The target was an anti-anti-sigma factor from Actinomycetospora, possibly a single domain of it.

Target sequence: MDVHPRAVRIRMYGDLDAGAAPRLHRVLTDTIAQVVEGPRTSVVRMTIDLEAVDLLAAAGMTVLLRARGVAESHGLDWVVCVNPRGRRALTMAGLDGALLLRR

Starting nanobody (VHH), numbered sequentially along the chain: QVQLVESGGGSVQPGESLRLSCQASGRAKGIYPMAWYRQAPGKQRELVARIVSDKVFIYGDSAWGRFTISRDNTRNTVYLQMTSLNVEDTAVYYCNGERPLSPSSDRYESYWGRGTQVTVSS

In silico complex, binder last:
């Protein structure tokens, strides 16, 4: 009996700031709902691909934190990919452990 | 009254490419085609790809690395470029579009096309 992890990749460009935060929230919430409520759901990975994002502002970080909590409460694997500038921004905000830990 | 019309489906051999397109017709004011789903016989409908904005894209398992969604806002048309097709990609592909219920609302109405068949066989 084979179990294949289901995965979605959310790829983003541009800046994740206060203007983008409501749309980002909706996307993440809708994606998690689709994954959780699907029939015969198994453990699923969500990859948040931010490598093309140059500015990751506090509002965007807040949305990502909230979404990670929701995803983890449903047993979803959570992966965030950032470029070096995004990693530095998260580190400066003290959020690199909360958002980047794991794999 | 309002229709999303898919085109570009067809029969191809494994390894080949297809480009699907979807356009709103009729009184399509405010309806934006923005996603592709697919359904193979006996399987549930699954997300292939979605454009949330010009900066945010979602890809499902089946599309990652092989399919690209794009949109021409001038023509209000969404495309799905499919490469490296294999027999498991055989399905009816459905266009999905949305219309916000109000300018300040995050609520929306969802609209679907009739689908276009993609068949991959040797």
């Amino acid at each position: 009996m084979d179990v294949h992890p289901r995965a979605v990749r959310i790829r983003m460009y541009g800046d994740l700031d206060a203007g983008a935060a409501p749309r980002l929230h909706r996307v993440l919430t809708d994606t998690i709902a689709q994954v959780v409520e699907g029939p015969r759901t198994s453990v699923v990975r969500m990859t948040i691909d931010l490598e093309a994002v140059d500015l990751l502002a506090a509002a965007g970080m807040t949305v990502l934190l909230r979404a990670r909590g929701v995803a983890e409460s449903h047993g979803l694997d959570w992966v965030v990919c950032v470029n070096p500038r995004g990693r530095r921004a998260l580190t400066m905000a003290g959020l690199d452990g909360a958002l980047l830990l794991r794999r | 009254q309002v229709q999303l019309v898919e085109s570009g489906g067809g029969s191809v051999q494994p390894g080949e490419s297809l480009r699907l397109s979807c356009q709103a017709s009729g009184r399509a004011k405010g309806i934006y085609p923005m996603a592709w789903y697919r359904q193979a016989p006996g399987k549930q409908r699954e997300l292939v790809a979605r454009i949330v904005s010009d900066k945010v894209f979602i890809y499902g398992d089946s599309a990652w690395g092989r399919f690209t969604i794009s949109r021409d806002n001038t023509r209000n048309t969404v495309y799905l470029q499919m490469t490296s097709l294999n027999v498991e990609d055989t399905a009816v592909y459905y266009c999905n579009g949305e219309r916000p219920l109000s300018p300040s609302s995050d609520r929306y109405e969802s609209y679907w096309g009739r689908g276009t068949q993609v068949t991959v066989s040797s």

All structures and changes in binding described here are a computational model's predictions, and none was observed experimentally.

## Candidate 1: D106W

Binder D106, in CDR3, only grazed target R26. Replacing it with tryptophan was expected to hurt severely. No reliable pose emerged, and so faint a starting contact did not explain the loss.

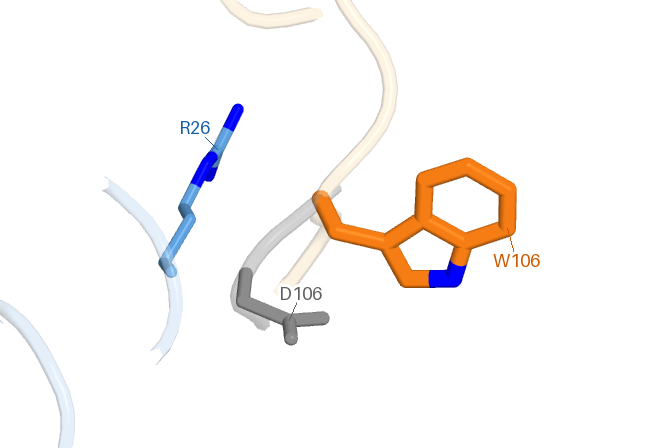
D106W near target R26, with the old side chain in gray, the new one in orange and target residues in blue. These views use one predicted model apiece and draw its polar contacts as dashes; the text goes by what most predictions agree on, which may be fewer bonds.

## Candidate 2: K55R/F57P/E98L

In CDR2, binder K55 and F57 formed backbone hydrogen bonds with target Y13 and R11, respectively, and both leaned on Y13. E98, in CDR3, had no stable contact. The predicted effect was strongly negative, and the binder could not be placed with confidence. Proline lacks the amide hydrogen used in strand pairing, making F57P a plausible but unproven cause.

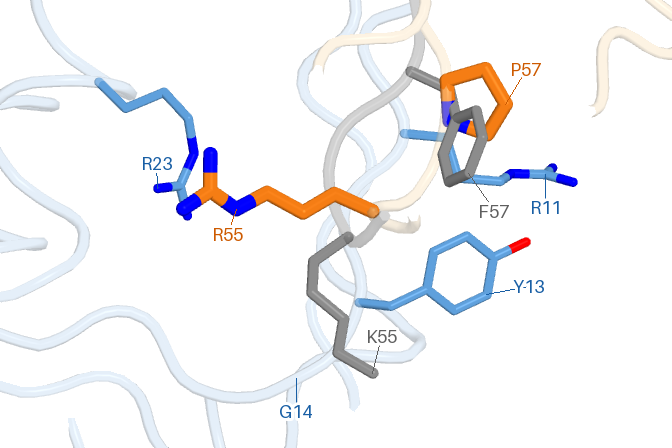
K55R/F57P overlaid on the earlier pose, with target R11, Y13, G14 and R23.

## Candidate 3: I58V

Binder I58, in CDR2, rested against I10 of the target's strand. Shortening it to valine was predicted to be helpful, and this candidate became the incumbent. V58 kept the I10 contact. Valine also suits a strand, and having one carbon fewer may have eased a tight fit.

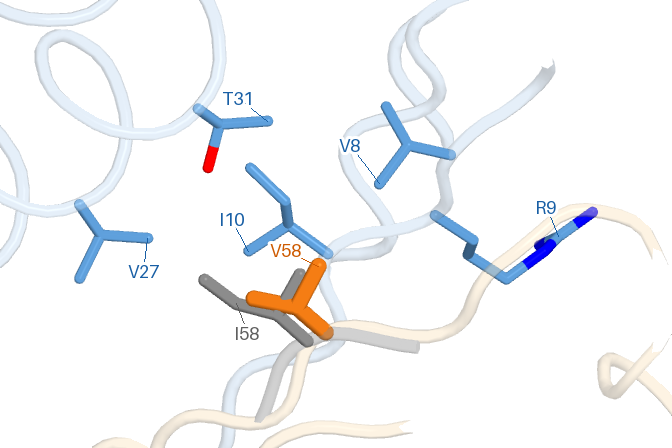
I58V with target V8, R9, I10, V27 and T31.

## Candidate 4: F57M

Binder F57 paired with the backbone of target R11 and lay against Y13. With methionine there, the design was less likely to bind, by the model. Both contacts persisted, so a flexible chain was probably a poorer partner for Y13 than a flat phenyl ring.

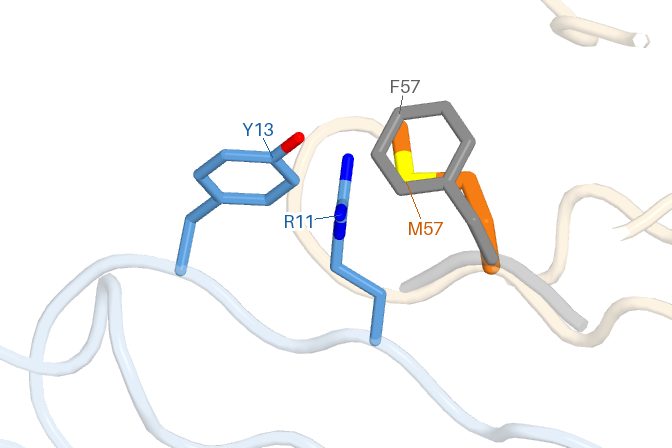
F57M with target R11 and Y13.

## Candidate 5: V58F

Binder V58 nestled against target I10. Phenylalanine in its place was computed to be highly unfavorable and gave no dependable pose. Given the preference for valine over isoleucine, the space was probably too small for a ring.

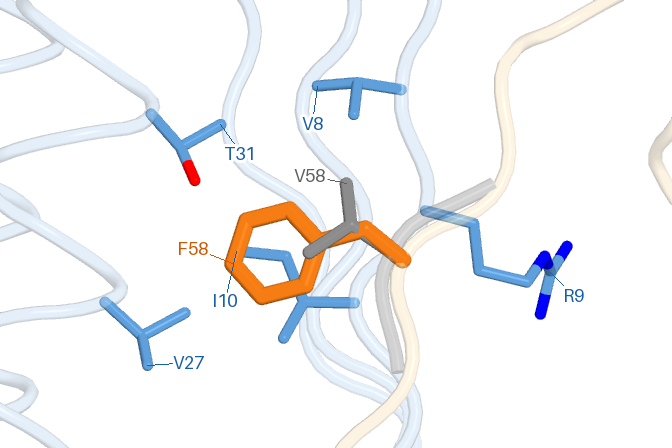
V58F overlaid on the earlier pose, with target V8, R9, I10, V27 and T31.

## Candidate 6: D106T

In the incumbent, binder D106 had no lasting target contact. Threonine was predicted to be harmless, but was not kept. It made no stable contact either, suggesting that tryptophan's bulk had mattered more than the loss of charge.

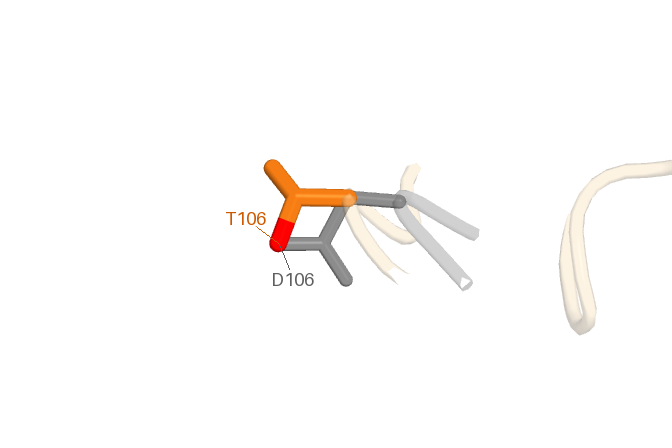
D106T, with no target residue near enough to draw.

## Candidate 7: P33A

Binder P33, in CDR1, did not consistently touch the target. The edit to alanine was expected to help and was carried forward. A33 also stayed clear, but binder V52 and K55 now met R23 on the target's helix, with K55 giving up its packing against Y13. Framework D61 gained a hydrogen bond to the backbone of target A7. Removing the rigid proline may have let neighboring CDR2 settle differently.

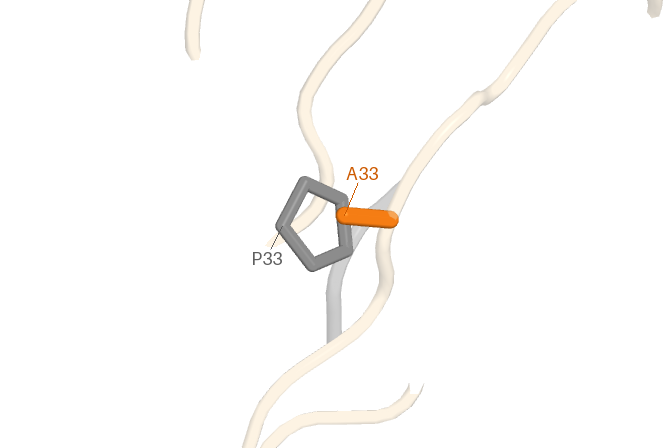
P33A, with no target residue within drawing range.

## Candidate 8: R50N

Binder R50, at the start of CDR2, lightly brushed target Q34. Asparagine made the design far less likely to bind, by the model. The binder adopted a different pose, in which N50 just reached target R23. The long arginine may have helped orient the binder, although its weak contact hardly explained so large an effect.

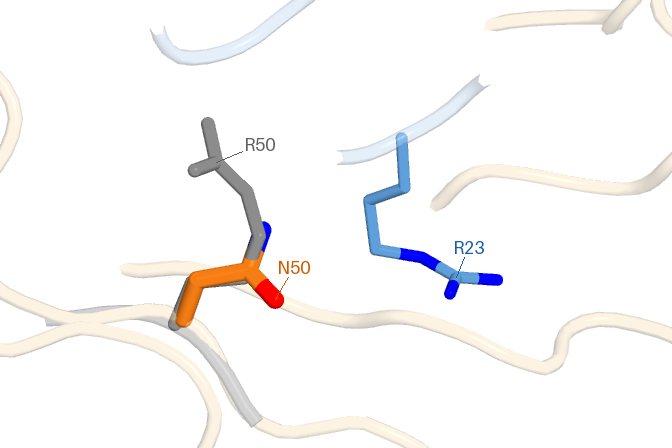
R50N and target R23, with the old binder superposed on the new pose.

## Candidate 9: V52L/V56N/F57Y

Binder V52 and V56 both touched target R23 and V27, and V56 also reached M12. F57 paired with target R11 and lay against Y13. Together, the edits had a strongly negative predicted effect.

The pose slid along the target's strand: binder Y57 now paired with Y13 and Y59 with R11, each two residues out of register. L52 met target M12, R23 and L24, while N56 hydrogen-bonded to the backbone of Y13 and D15. A polar residue at 56 may have been ill suited to the hydrophobic patch at M12 and V27, but no edit was isolated.

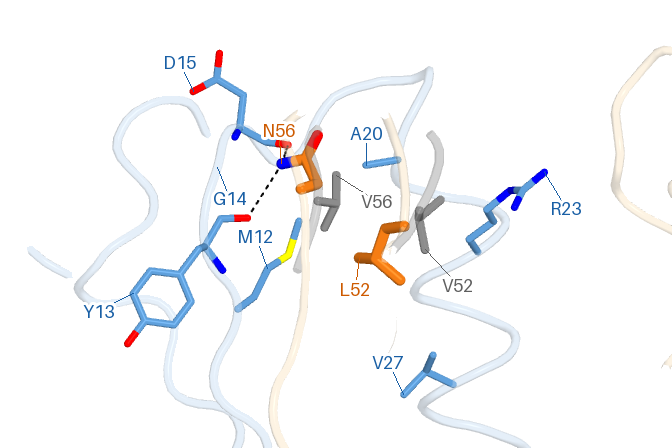
V52L/V56N and target M12, Y13, G14, D15, A20, R23 and V27, with the old binder superposed on the new pose.

## Candidate 10: V52Y/K55F/Y108E

Binder V52 touched target R23 and V27, and K55 touched R23 while pairing with Y13. In CDR3, Y108 lay against target R26 and hydrogen-bonded to it. The combination was computed to be unfavorable.

Y52 traded target R23 for a hydrogen bond to D30, F55 leaned on Y13, and E108 formed a salt bridge with R26. Meanwhile, binder V56 lost R23, E98 lost its bridge to R26, and D61 lost a bond to A7. The new contacts apparently failed to repay these losses, though no single edit could be blamed.

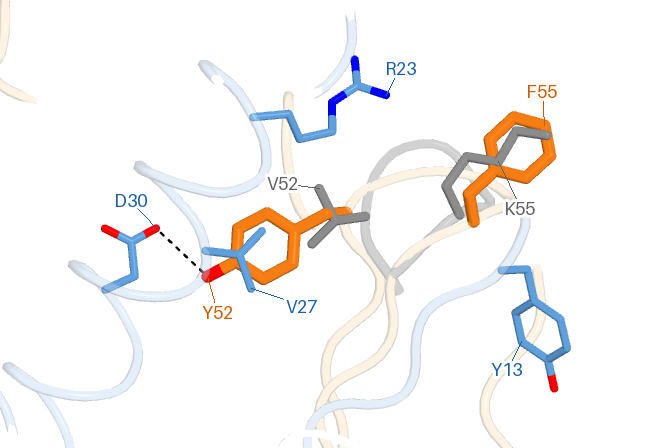
V52Y/K55F with target Y13, R23, V27 and D30.

## Candidate 11: V56I/P100R/Y108K

Binder V56 sat against target M12, R23 and V27. In CDR3, P100 had no stable contact, and Y108 engaged target R26. The predicted effect was positive, and all three edits entered the incumbent.

I56 added target L24 to its contacts. R100 formed a salt bridge with target D30 and lay along R26 despite their like charges, whereas K108 made no lasting contact. Binder S53 gained a hydrogen bond to R23 and P103 settled against P22 and R23, although K55 left R23 and E98 lost its bridge to R26. Fuller hydrophobic packing and better CDR3 placement were both plausible reasons, which this candidate could not separate.

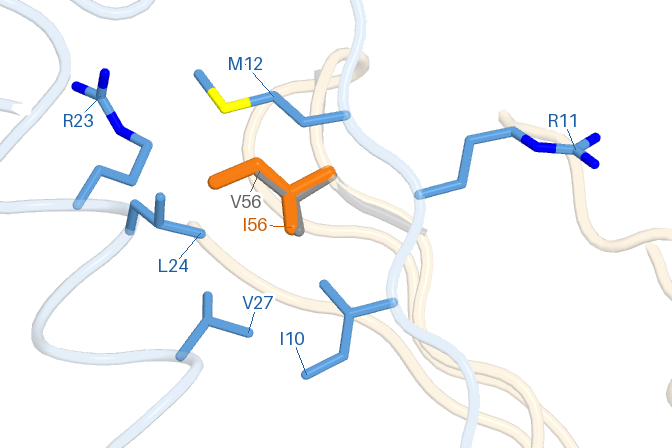
V56I with target I10, R11, M12, R23, L24 and V27.

## Candidate 12: V58W/Y59N/S104Q

Binder V58 touched target I10, Y59 paired with the backbone of R9, and S104, in CDR3, made a backbone hydrogen bond to R26. These edits were predicted to be very harmful, leaving no trustworthy pose. Crowding by W58 would match the result for phenylalanine, but the other edits may have contributed.

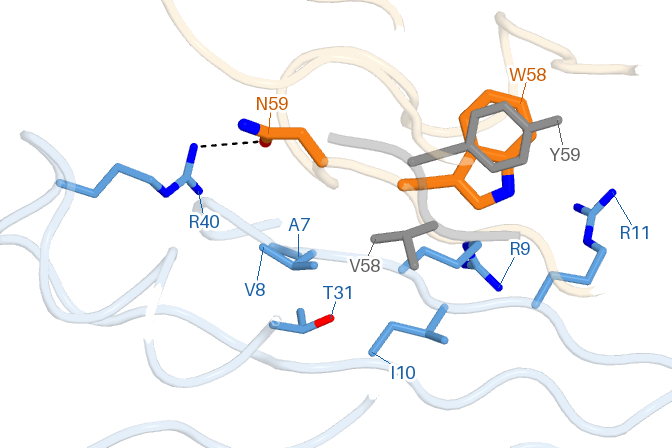
V58W/Y59N with target A7, V8, R9, I10, R11, T31 and R40.

## Candidate 13: R100Y

Binder R100 bridged to target D30 and lay beside R26. Tyrosine was computed to be neutral, so the incumbent stood. Y100 kept the R26 packing and hydrogen-bonded to D30. Binder K108 took over the salt bridge and Y32 bonded to the backbone of R23, while P103 and S104 lost contacts with the helix. These gains and losses probably canceled.

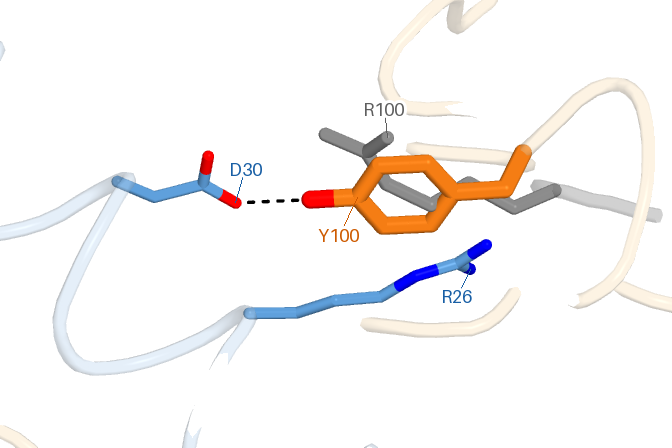
R100Y with target R26 and D30.

## Candidate 14: Y59F

Binder Y59 held target R9 through the backbone. Removing its hydroxyl was expected to make little difference, and the edit was not retained. F59 preserved the pairing, which presumably had no need of that group.

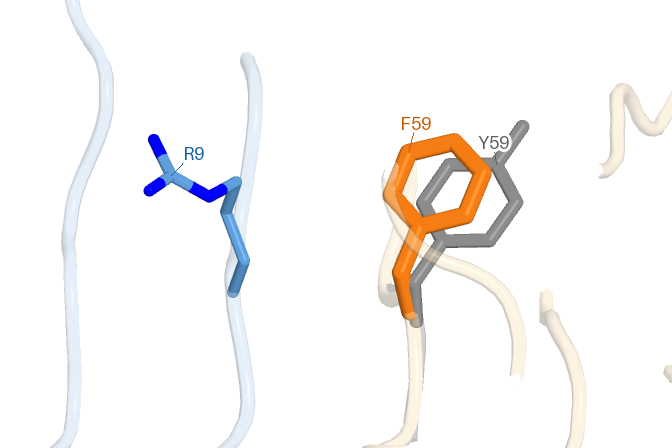
Y59F with target R9.

## Candidate 15: Y32D

Binder Y32, in CDR1, skimmed target R23 and R26. With aspartate, the design was about as likely to bind, by the model, and the incumbent remained. D32 formed a salt bridge with R23, but such a peripheral ion pair may barely repay the cost of shedding water.

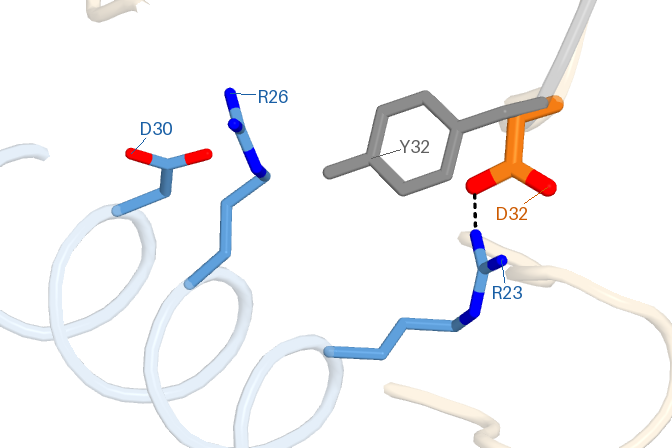
Y32D with target R23, R26 and D30.

## Candidate 16: F57W

Binder F57 paired with target R11 and rested on Y13. The larger tryptophan was expected to hurt. It kept both contacts, although binder P103 lost a backbone hydrogen bond to target R26. Since methionine had also fared worse, the site probably favored phenylalanine's particular size and shape.

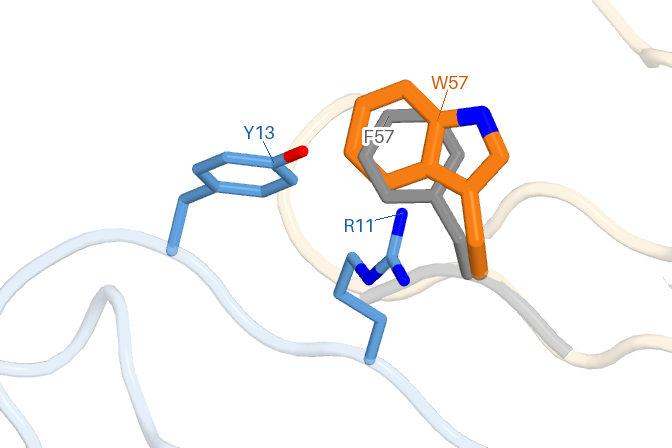
F57W with target R11 and Y13.

## Candidate 17: Y32L

Binder Y32 made only glancing contact with target R23 and R26. Leucine was predicted to be harmless and was not carried forward. L32 merely grazed R23, again suggesting that this position contributed little.

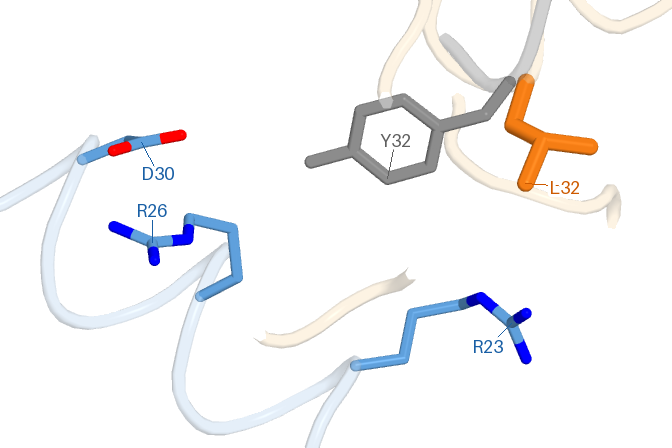
Y32L with target R23, R26 and D30.

## Candidate 18: V52K

Binder V52 lay against target R23 and V27. Lysine was computed to be strongly unfavorable. K52 kept V27 and bridged to target D30, but binder R100 lost its own bridge to D30 and S53 lost its hydrogen bond to R23. The long, charged chain probably displaced an existing partner while spoiling compact packing against the helix.

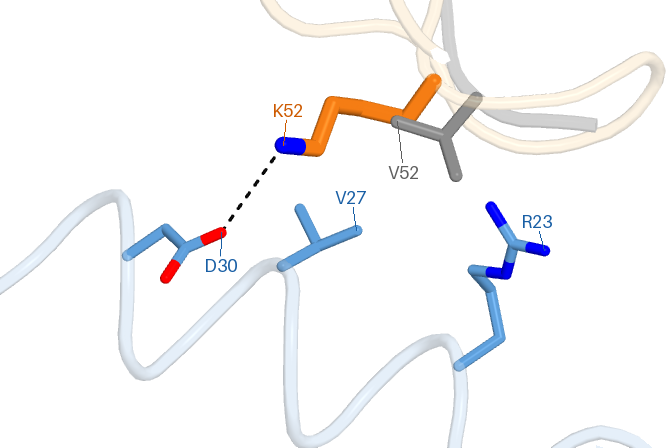
V52K with target R23, V27 and D30.

## Candidate 19: K55R

Binder K55 paired with the backbone of target Y13. The predicted effect of arginine was negligible, and the incumbent was kept. R55 preserved the pairing and added hydrogen bonds to the backbone of Y13 and D15, perhaps too exposed to matter. This tolerance suggested that K55R had not driven the loss in candidate 2.

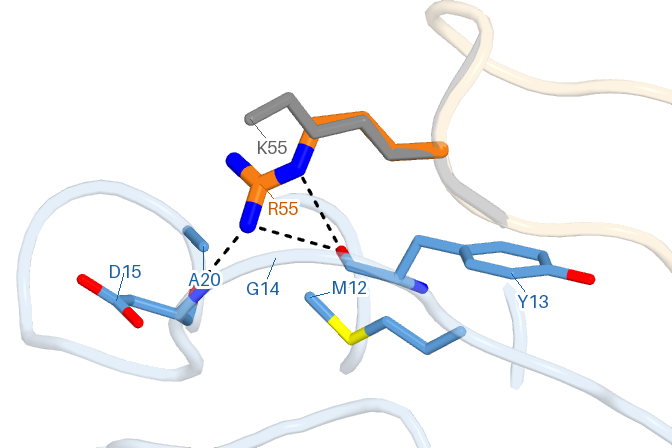
K55R with target M12, Y13, G14, D15 and A20.

## The final design and the target's preferences

The best design was candidate 11, carrying P33A/V56I/I58V/P100R/Y108K. It had a confidently modelled interface and was predicted to be far more likely to bind than the start.

Final sequence: QVQLVESGGGSVQPGESLRLSCQASGRAKGIYAMAWYRQAPGKQRELVARIVSDKIFVYGDSAWGRFTISRDNTRNTVYLQMTSLNVEDTAVYYCNGERRLSPSSDRKESYWGRGTQVTVSS

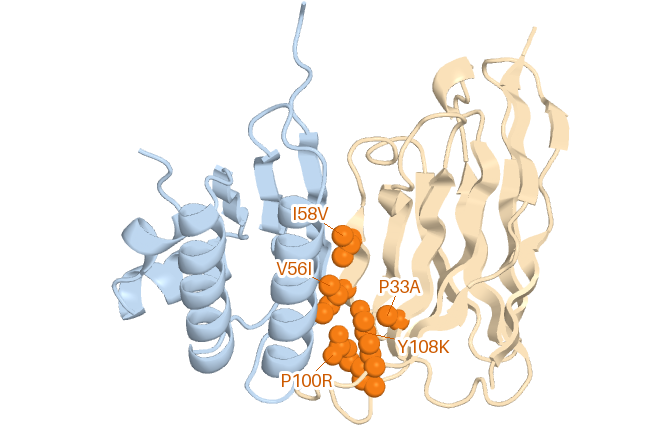
The final complex, with the target in pale blue, the binder in pale orange and side chains differing from the start as orange spheres.

The predictions favored an interface built on strand pairing, with binder positions 55, 57, 59 and 61 bonded to the backbone of target Y13, R11, R9 and A7. Compact hydrophobic side chains suited the space between that strand and the helix: valine at 58 against I10, valine at 52 against R23 and V27, and isoleucine at 56 against M12, L24 and V27, though the last was tested only in combination. Phenylalanine was preferred at 57 beside Y13, arginine at 50 near Q34, and alanine over proline at 33.

CDR3 covered target R26 and D30, with arginine or tyrosine serving equally at binder position 100. Positions 32, 55 and 59 tolerated the single edits tried. The predictions argued against large rings at 58, tryptophan at 106, lysine at 52 and probably proline within the paired strand. They favored a snug fit in the original register over extra salt bridges or hydrogen bonds, which brought no predicted gain by themselves.